# A nanobody against a bacterial DUF4258 domain-containing protein

This site on a bacterial DUF4258 domain-containing protein poses a problem of mixed chemistry. Opposite charges sit close together on a helix, beside small hydrophobic surfaces, exposed backbone and an acidic stretch of strand. A binder has to make up for the water it displaces from these polar groups while fitting the nonpolar ones between them.

Target sequence: MADDILQRVRAAADKRLLFLPHTIRQMSRPDRMVATTEVEVVITTGEVIEDYPEDARGHSCLILGFGQDDRAIHVVCAPKDEYLAIITAYLPNPDQWTSDFRRRR

Starting nanobody: AVQLQASGGGFVQPGGSLRLSCAASGFTDDRQTIGWFRQAPGKEREFVSYIVWNLGITYYADSVKGRFTISRDNSKNTVYLQMNSLRAEDTATYYCAKSRRGGRARLVSAVDYWGQGTQVTVSS

In silico complex, binder last:
Amino acid sequence: MADDILQRVRAAADKRLLFLPHTIRQMSRPDRMVATTEVEVVITTGEVIEDYPEDARGHSCLILGFGQDDRAIHVVCAPKDEYLAIITAYLPNPDQWTSDFRRRR
Amino acid sequence: AVQLQASGGGFVQPGGSLRLSCAASGFTDDRQTIGWFRQAPGKEREFVSYIVWNLGITYYADSVKGRFTISRDNSKNTVYLQMNSLRAEDTATYYCAKSRRGGRARLVSAVDYWGQGTQVTVSS
């Protein structure tokens, strides 16, 4: 299940990443400043921690990875035929997530 | 089977340089995080540096920033650690390591595979 979506994510990412306008605005917030290269690292080496097969935006998933300064980053993405749609990228709030950022509190 | 073969250790005077090599084989793709840890006698193994192979993105422990450089050679499937301005506190056994997917690559607990160590001794 999660392994199947990860294979689709990787295949789509190999074609190109597409950052949605909302995603760009959120990544550029002064309290985030998540770089597109950090999103590339998360997609490349991260792990699917939640699967959303019935998302209205299409089958999407949440990937946990680590960016610059080894900070945790969550990326929500949806693989499409010709690109990987990056829906959101954020620094997980430790008040809402366990210390490993894999499960919701 | 994943194999990591570290080499290049030796004796060097303070201020000197060494280059470590880690020959990597048995991986199914280039989406790997490979790096170096070190362990001095009587101490716990500690993080030194890593590289995300396909992206070339690197990260360093504060204690080695500016002195050590990690790099890769795709044609030889080899990761290098260039160690300059060596100090006595850099004396340790150095281990090449591959971190698991989704793991925090600075942590020993995130390592899937360890290479054999290579000794680096910095002494006058």
């Amino acid at each position: 299940m999660a392994d199947d979506i990860l294979q689709r994510v990787r295949a789509a990412a190999d074609k190109r990443l597409l950052f949605l306008p909302h995603t760009i605005r959120q990544m550029s917030r002064p309290d985030r400043m998540v770089a597109t290269t950090e999103v590339e690292v998360v997609i490349t080496t991260g792990e699917v921690i939640e699967d959303y097969p019935e998302d209205a935006r299409g089958h999407s998933c949440l990937i946990l990875g680590f960016g610059q300064d080894d900070r945790a980053i969550h990326v929500v993405c949806a693989p499409k035929d010709e690109y990987l749609a990056i829906i959101t990228a954020y620094l997980p709030n430790p008040d809402q997530w366990t210390s490993d950022f894999r499960r919701r509190r | 089977a994943v194999q990591l073969q570290a080499s290049g250790g030796g004796f060097v005077q303070p201020g000197g340089s060494l280059r470590l090599s880690c020959a990597a084989s048995g991986f199914t793709d280039d989406r790997q995080t490979i790096g170096w840890f070190r362990q001095a006698p009587g101490k716990e193994r500690e993080f030194v540096s890593y590289i995300v192979w396909n992206l070339g993105i690197t990260y360093y422990a504060d204690s080695v920033k500016g002195r050590f450089t990690i790099s890769r050679d795709n044609s030889k499937n080899t990761v290098y650690l260039q160690m300059n301005s060596l100090r006595a506190e850099d004396t340790a056994t150095y281990y090449c390591a591959k971190s698991r997917r989704g793991g925090r690559a600075r942590l020993v607990s995130a390592v899937d595979y360890w290479g054999q160590g290579t000794q680096v001794t910095v002494s006058s």

Residues are numbered sequentially along each chain, not by an antibody scheme, and CDR1, CDR2 and CDR3 are the nanobody's binding loops. All structures and changes in binding are computed, not measured. Each design is made from the incumbent, the best design so far, and its edits carry forward only if it takes that place.

## CDR3 along the target's backbone and strands

Swap in R101G and the nanobody ends up a weaker predicted binder. In the start, binder Arg101 hydrogen-bonds to the backbone of target Thr44 and Gly46, despite lying near the like-charged target Arg10. The variant cannot be placed reliably. Glycine removes the side chain and loosens the loop, and either effect could contribute.

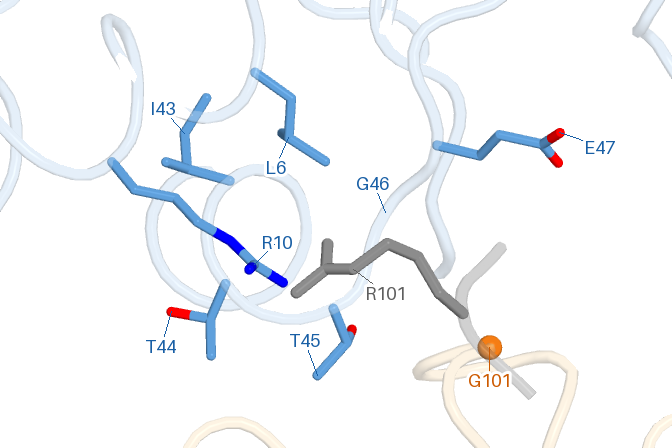
R101G overlaid on the earlier pose near target Arg10, Thr44 and Gly46, with the old side chain gray, the new residue orange and the target blue. In every panel, a dashed line is a polar contact in that particular model; the text goes by what most predictions agree on, which may be fewer bonds.

Assessed for target binding, G103I + R104Y is predicted to bind far less strongly than the incumbent. Binder Gly103 only grazes the target, whereas Arg104 rests on target Phe66 and holds target Asp70 through a salt bridge and a hydrogen bond to its backbone. No dependable pose emerges. Tyrosine cannot replace that charge pairing, though bulk at binder position 103 may also hurt.

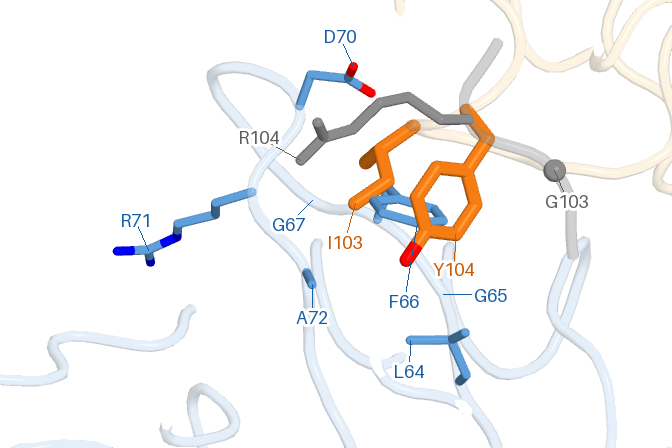
G103I + R104Y overlaid on the earlier pose, near target Phe66 and Asp70.

With the incumbent as the baseline, R101L + G102R + R104S sharply lowers predicted affinity. The design removes two contacting arginines and enlarges binder Gly102, whose backbone hydrogen-bonds to target Thr45 and Arg102. Its placement is uncertain, and the loss cannot be divided among the edits.

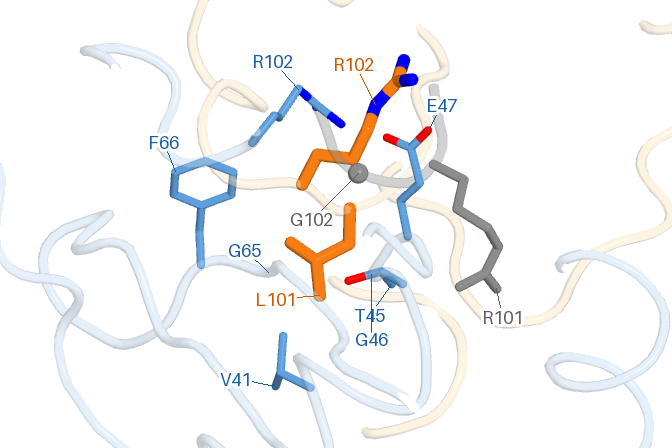
R101L + G102R overlaid on the earlier pose, near target Thr45, Gly46 and Arg102.

The Q32Y + R106A variant gains predicted affinity and becomes the incumbent. Neither glutamine nor tyrosine at CDR1 position 32 keeps a steady target contact. In CDR3, Arg106 lies against target Asp70, which the alanine only brushes. These contacts do not explain the gain, and both edits carry forward.

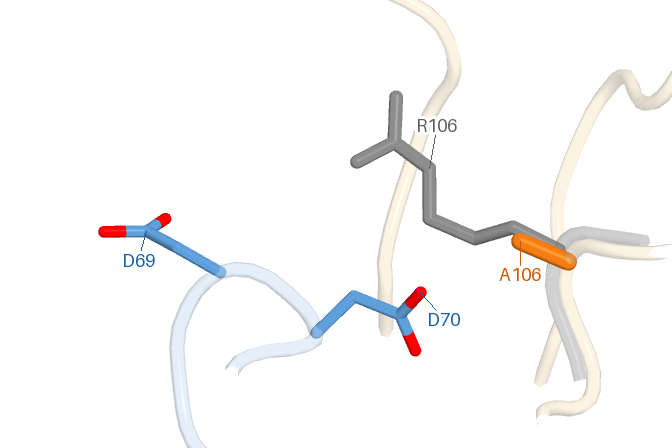
R106A beside target Asp69 and Asp70.

## CDR1 at the charged helix

Swap in R31E and the result is a far weaker predicted binder. Binder Arg31 lies against target Arg10 and Thr44 and forms a salt bridge with target Asp14. Glutamate might seem a natural partner for that target arginine, but it would also bring negative charge toward the aspartate. With no reliable pose, this repulsion remains an inference.

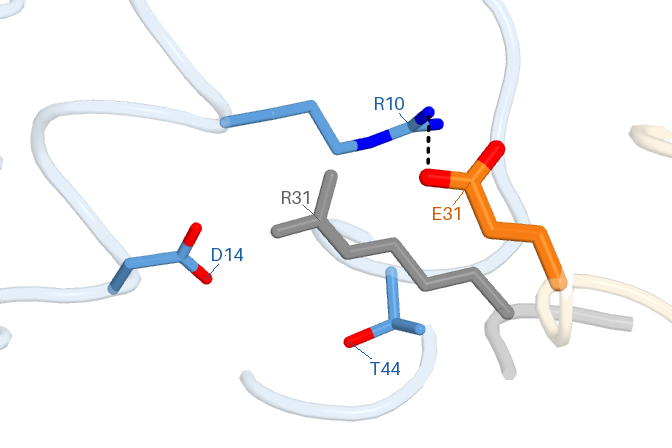
R31E among target Arg10, Asp14 and Thr44.

When binding is modelled for R31D + Y50E, the variant binds much less strongly than the incumbent. Acids replace both binder Arg31, the partner of target Asp14, and CDR2 Tyr50, which hydrogen-bonds to target Asp70. The new geometry is uncertain, but each edit plausibly sets one carboxylate against another.

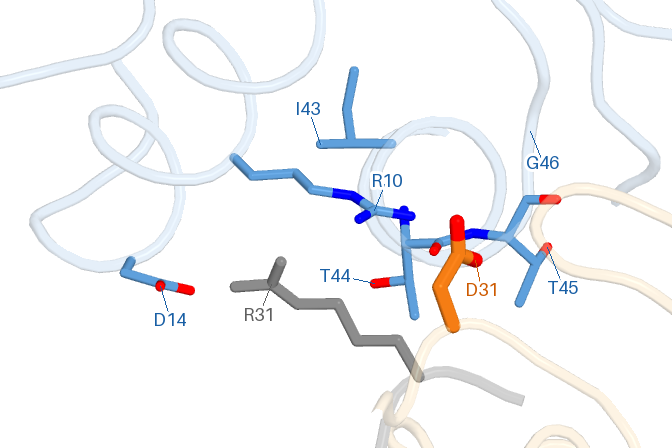
R31D overlaid on the earlier pose, near target Arg10, Asp14 and Thr44.

Relative to the incumbent, R31Y greatly lowers predicted affinity. Tyrosine offers a broad packing surface and no negative charge, yet it too leaves the binder without a convincing pose. Acid repulsion therefore cannot be the whole explanation at this position. Losing the salt bridge to target Asp14 is a likely common cause.

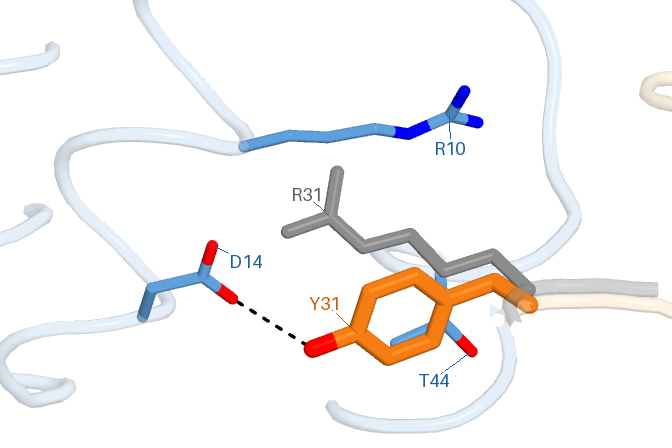
R31Y beside target Arg10, Asp14 and Thr44.

## CDR3 and its neighbours around target Thr45

The S99G + L107S + A110G variant gains computed affinity and takes over as the incumbent. None of these CDR3 positions has a steady target contact beforehand, and afterwards only Ser107 skims target Asp70. Elsewhere, binder Thr33, Val52 and Tyr59 settle against target Thr45, Val41 and Gly67, respectively. Binder Tyr50 loses its hydrogen bond to target Asp70, and binder Tyr59 leaves target Asp69 and Asp70. Together, the smaller residues may let the nanobody seat itself differently.

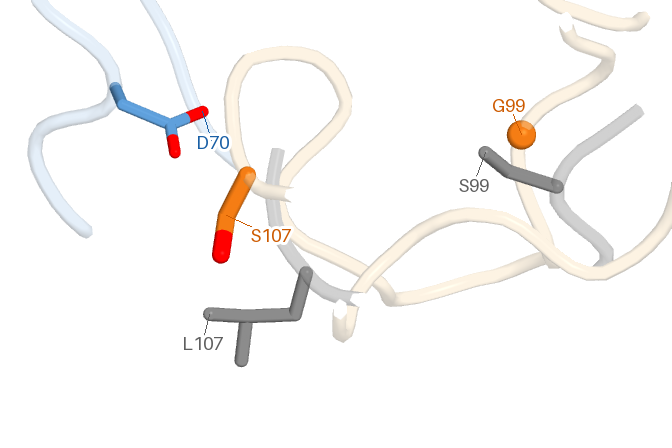
S99G + L107S, shown with target Asp70.

Swap in L55I + R101P and the nanobody is predicted to bind much like the incumbent, which stays. In CDR2, Ile55 keeps leucine's contacts with target Glu40 and Val41 but not Thr44. Binder Pro101 gives up arginine's packing against target Gly46 and Glu47 and scarcely reaches Thr45. Other contacts shift, and a new hydrogen bond from the binder Ser107 backbone to target Asp70 may help compensate. Binder Arg101 is thus replaceable in this pairing, perhaps because proline restrains the loop as glycine cannot.

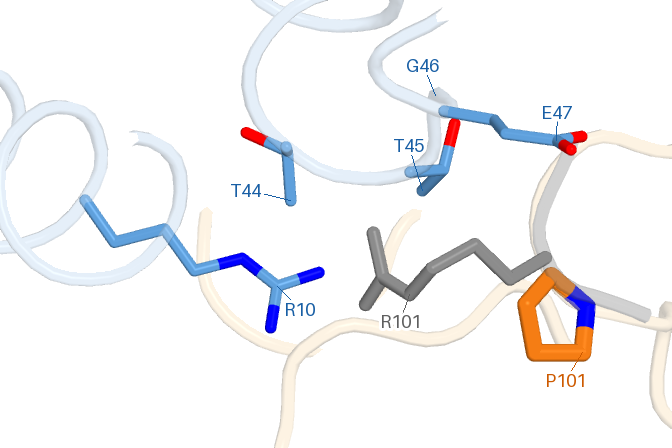
R101P near target Thr45, Gly46 and Glu47.

Evaluated against the target, I57Y + R101Q + G102L is expected to bind far less strongly than the incumbent. Ile57 in CDR2 covers target Thr37 and Val41, while binder Arg101 and Gly102 follow the target from Thr45 to Glu47. Larger side chains at binder positions 57 and 102 could crowd these contacts, but there is no trustworthy pose and no edit is isolated.

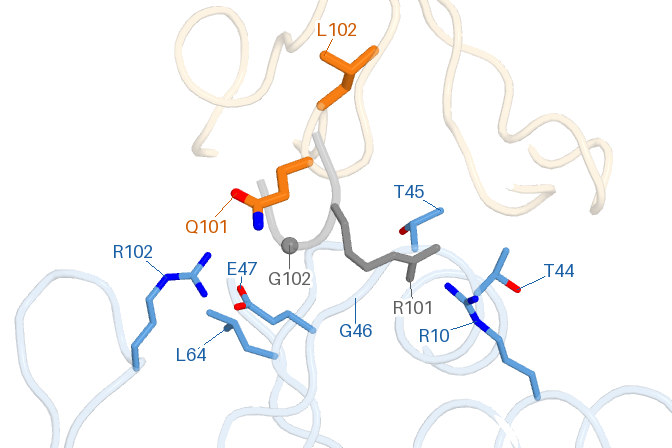
R101Q + G102L overlaid on the earlier pose, near target Thr45, Gly46 and Glu47.

Taking the incumbent as the baseline, R31Y + R101Q steeply lowers predicted affinity. Both binder arginines sit near target Arg10, so neutral replacements might ease repulsion, but the variant finds no settled placement. The loss resembles that of R31Y alone, which also removes the partner of target Asp14, so it says little about the glutamine.

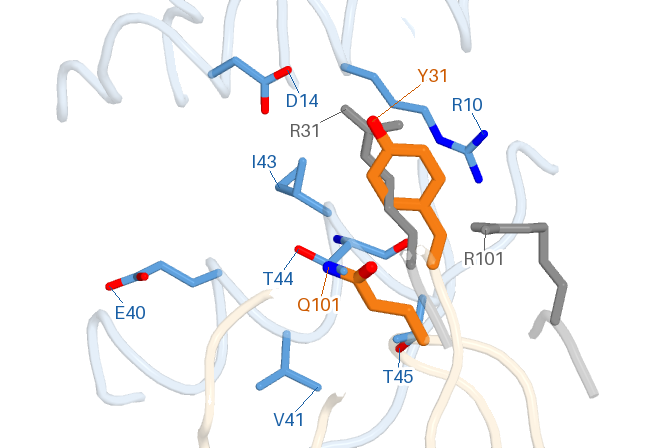
R31Y + R101Q overlaid on the earlier pose, near target Arg10, Asp14 and Thr44.

The G102H variant loses predicted affinity. Binder Gly102 bonds backbone to backbone with target Thr45 and also uses its backbone to bond with target Arg102. Histidine instead hydrogen-bonds to the backbone of target Thr45 and Gly46 and lies against Gly46 and Glu47, while binder Thr33 loses its packing. The new contacts apparently fail to repay the close backbone approach that glycine allows.

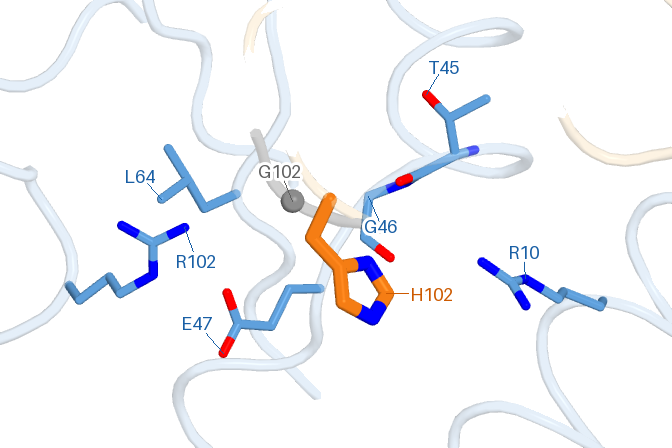
G102H among target Thr45, Gly46, Glu47 and Arg102.

## The loops facing target Asp14 and Asp70

Swap in N54R and the nanobody ends up a stronger predicted binder, making this design the incumbent. Asn54 in CDR2 hardly reaches target Thr44. Arginine lies against that threonine and extends to a salt bridge with target Asp14, which binder Arg31 also engages. Its added reach and positive charge probably account for the gain.

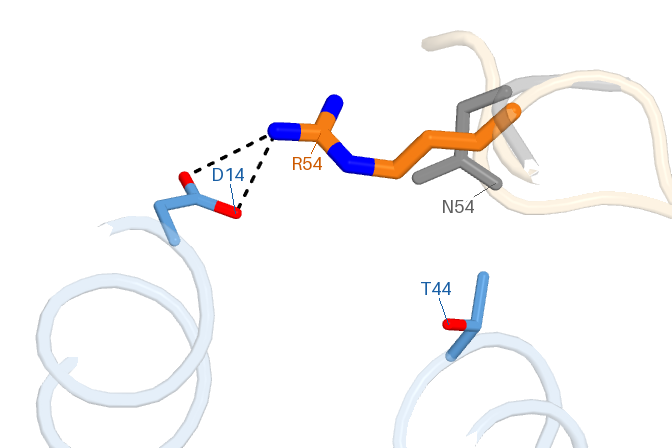
N54R beside target Asp14 and Thr44.

Assessed for binding, D29N + R104T is computed to bind far less strongly than the incumbent. The CDR1 edit removes only a marginal contact with target Arg10. In CDR3, Thr104 still meets target Phe66 and hydrogen-bonds to Asp70, but elsewhere binder Arg31 loses its salt bridge, and binder Thr33 and Tyr59 lose packing. The shorter side chain may keep its local contacts at the cost of shifting the wider interface, although neither edit is tested alone.

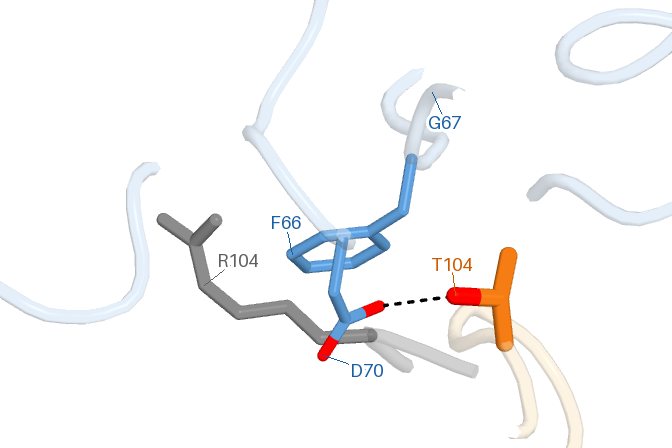
R104T near target Phe66, Gly67 and Asp70, with the earlier binder overlaid on the new pose.

Compared with the incumbent, R31S + S107L lowers predicted affinity. Binder Ser31 still touches target Thr44 but loses arginine's contacts with target Arg10 and Asp14. Binder position 107 only grazes target Asp70 with either residue, and binder Leu55 slips off target Thr44. The loss is milder than in earlier designs replacing Arg31, possibly because binder Arg54 now also pairs with target Asp14.

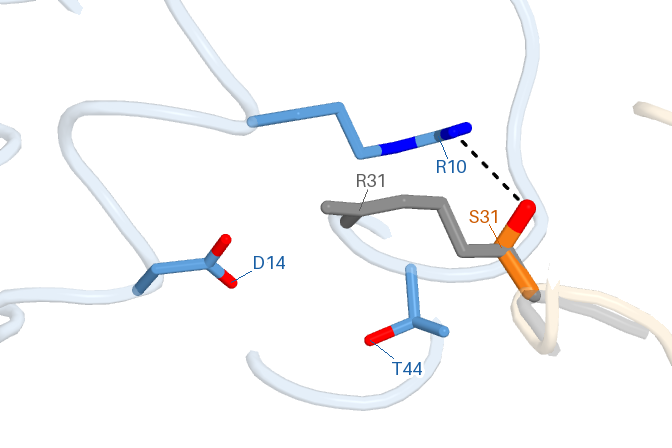
R31S beside target Arg10, Asp14 and Thr44.

The R31K + R101Q variant loses a great deal of predicted affinity. Lysine keeps the charge of binder Arg31 but lacks its flat, multiply hydrogen-bonding guanidinium group. Glutamine is shorter than binder Arg101, which here bonds to the backbone of target Thr44 and Gly46. No reliable pose shows which matters more, but charge at binder position 31 is not enough in this combination.

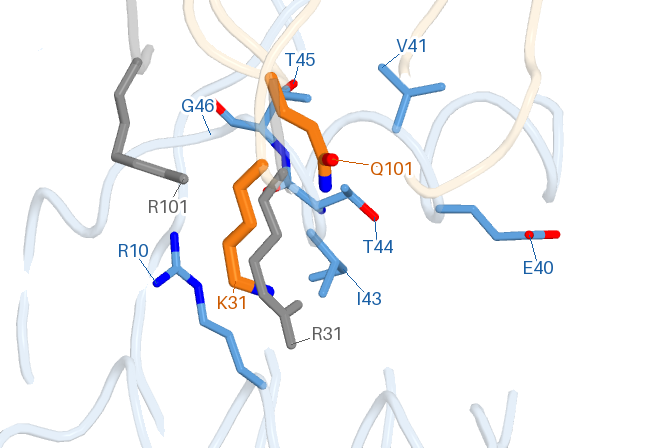
R31K + R101Q overlaid on the earlier pose, near target Arg10, Thr44 and Gly46.

## The helix face at target Val41 and the interface rim

Swap in V52Q + R54S and the nanobody becomes a much weaker predicted binder. In CDR2, a polar amide replaces the valine resting on target Val41, and serine cannot supply arginine's salt bridge to target Asp14. The variant has no clear placement, and either edit could contribute to the loss.

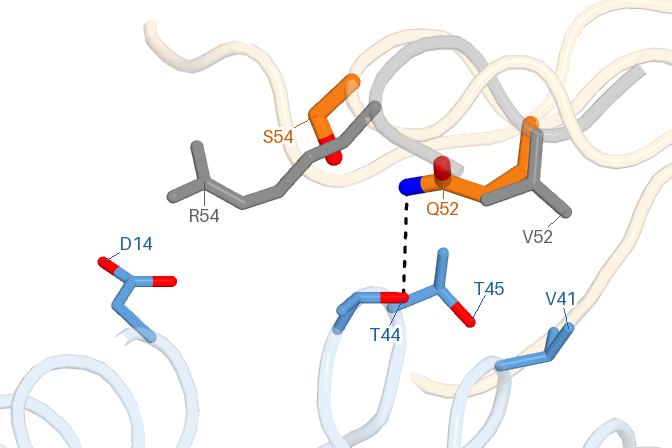
V52Q + R54S near target Asp14, Val41 and Thr44.

When target binding is modelled for Y32Q + A106N, the variant binds less strongly than the incumbent. Binder Tyr32 makes glancing contact with target Thr45, which glutamine does not sustain, while both alanine and asparagine at binder position 106 lie against target Asp70. These small differences explain little. The result agrees with Q32Y + R106A in favoring the tyrosine and alanine pair, without separating the two.

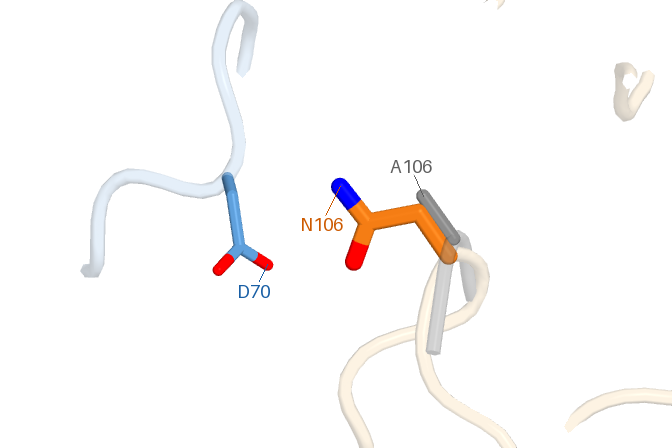
A106N beside target Asp70.

## The interface as a whole

The best design carries Q32Y + N54R + S99G + R106A + L107S + A110G and is predicted to bind far more strongly than the start, with a confidently modelled interface.

Final nanobody: AVQLQASGGGFVQPGGSLRLSCAASGFTDDRYTIGWFRQAPGKEREFVSYIVWRLGITYYADSVKGRFTISRDNSKNTVYLQMNSLRAEDTATYYCAKGRRGGRAASVSGVDYWGQGTQVTVSS

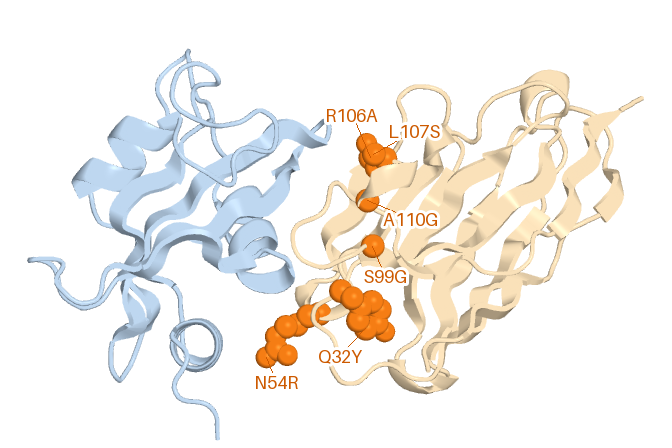
The final complex, with the target pale blue, the binder pale orange and side chains that differ from the start as orange spheres.

The predictions favor arginines at binder positions 31 and 54, both pairing with target Asp14 and lying against Thr44, even with target Arg10 nearby. Beside them, binder Val52, Leu55 and Ile57 supply aliphatic cover for target Val41, while binder Thr33 meets target Thr45 and binder Tyr59 meets target Gly67 and Gln68.

In CDR3, they favor Gly102 for backbone pairing with target Thr45, and Arg104 across target Phe66 and Asp70. Binder position 101 suits arginine, with proline tolerated alongside L55I. Binder Tyr32 with Ala106, and Gly99 with Ser107 and Gly110, are supported only as groups.

The predictions argue against acids or tyrosine at binder position 31, glycine at 101 and bulk at 102. Every design replacing binder Arg104 also fares far worse, though always with other edits present. The favored binder presents guanidinium groups to target Asp14 and nonpolar side chains to target Val41, and leaves its own backbone room to meet target Thr45.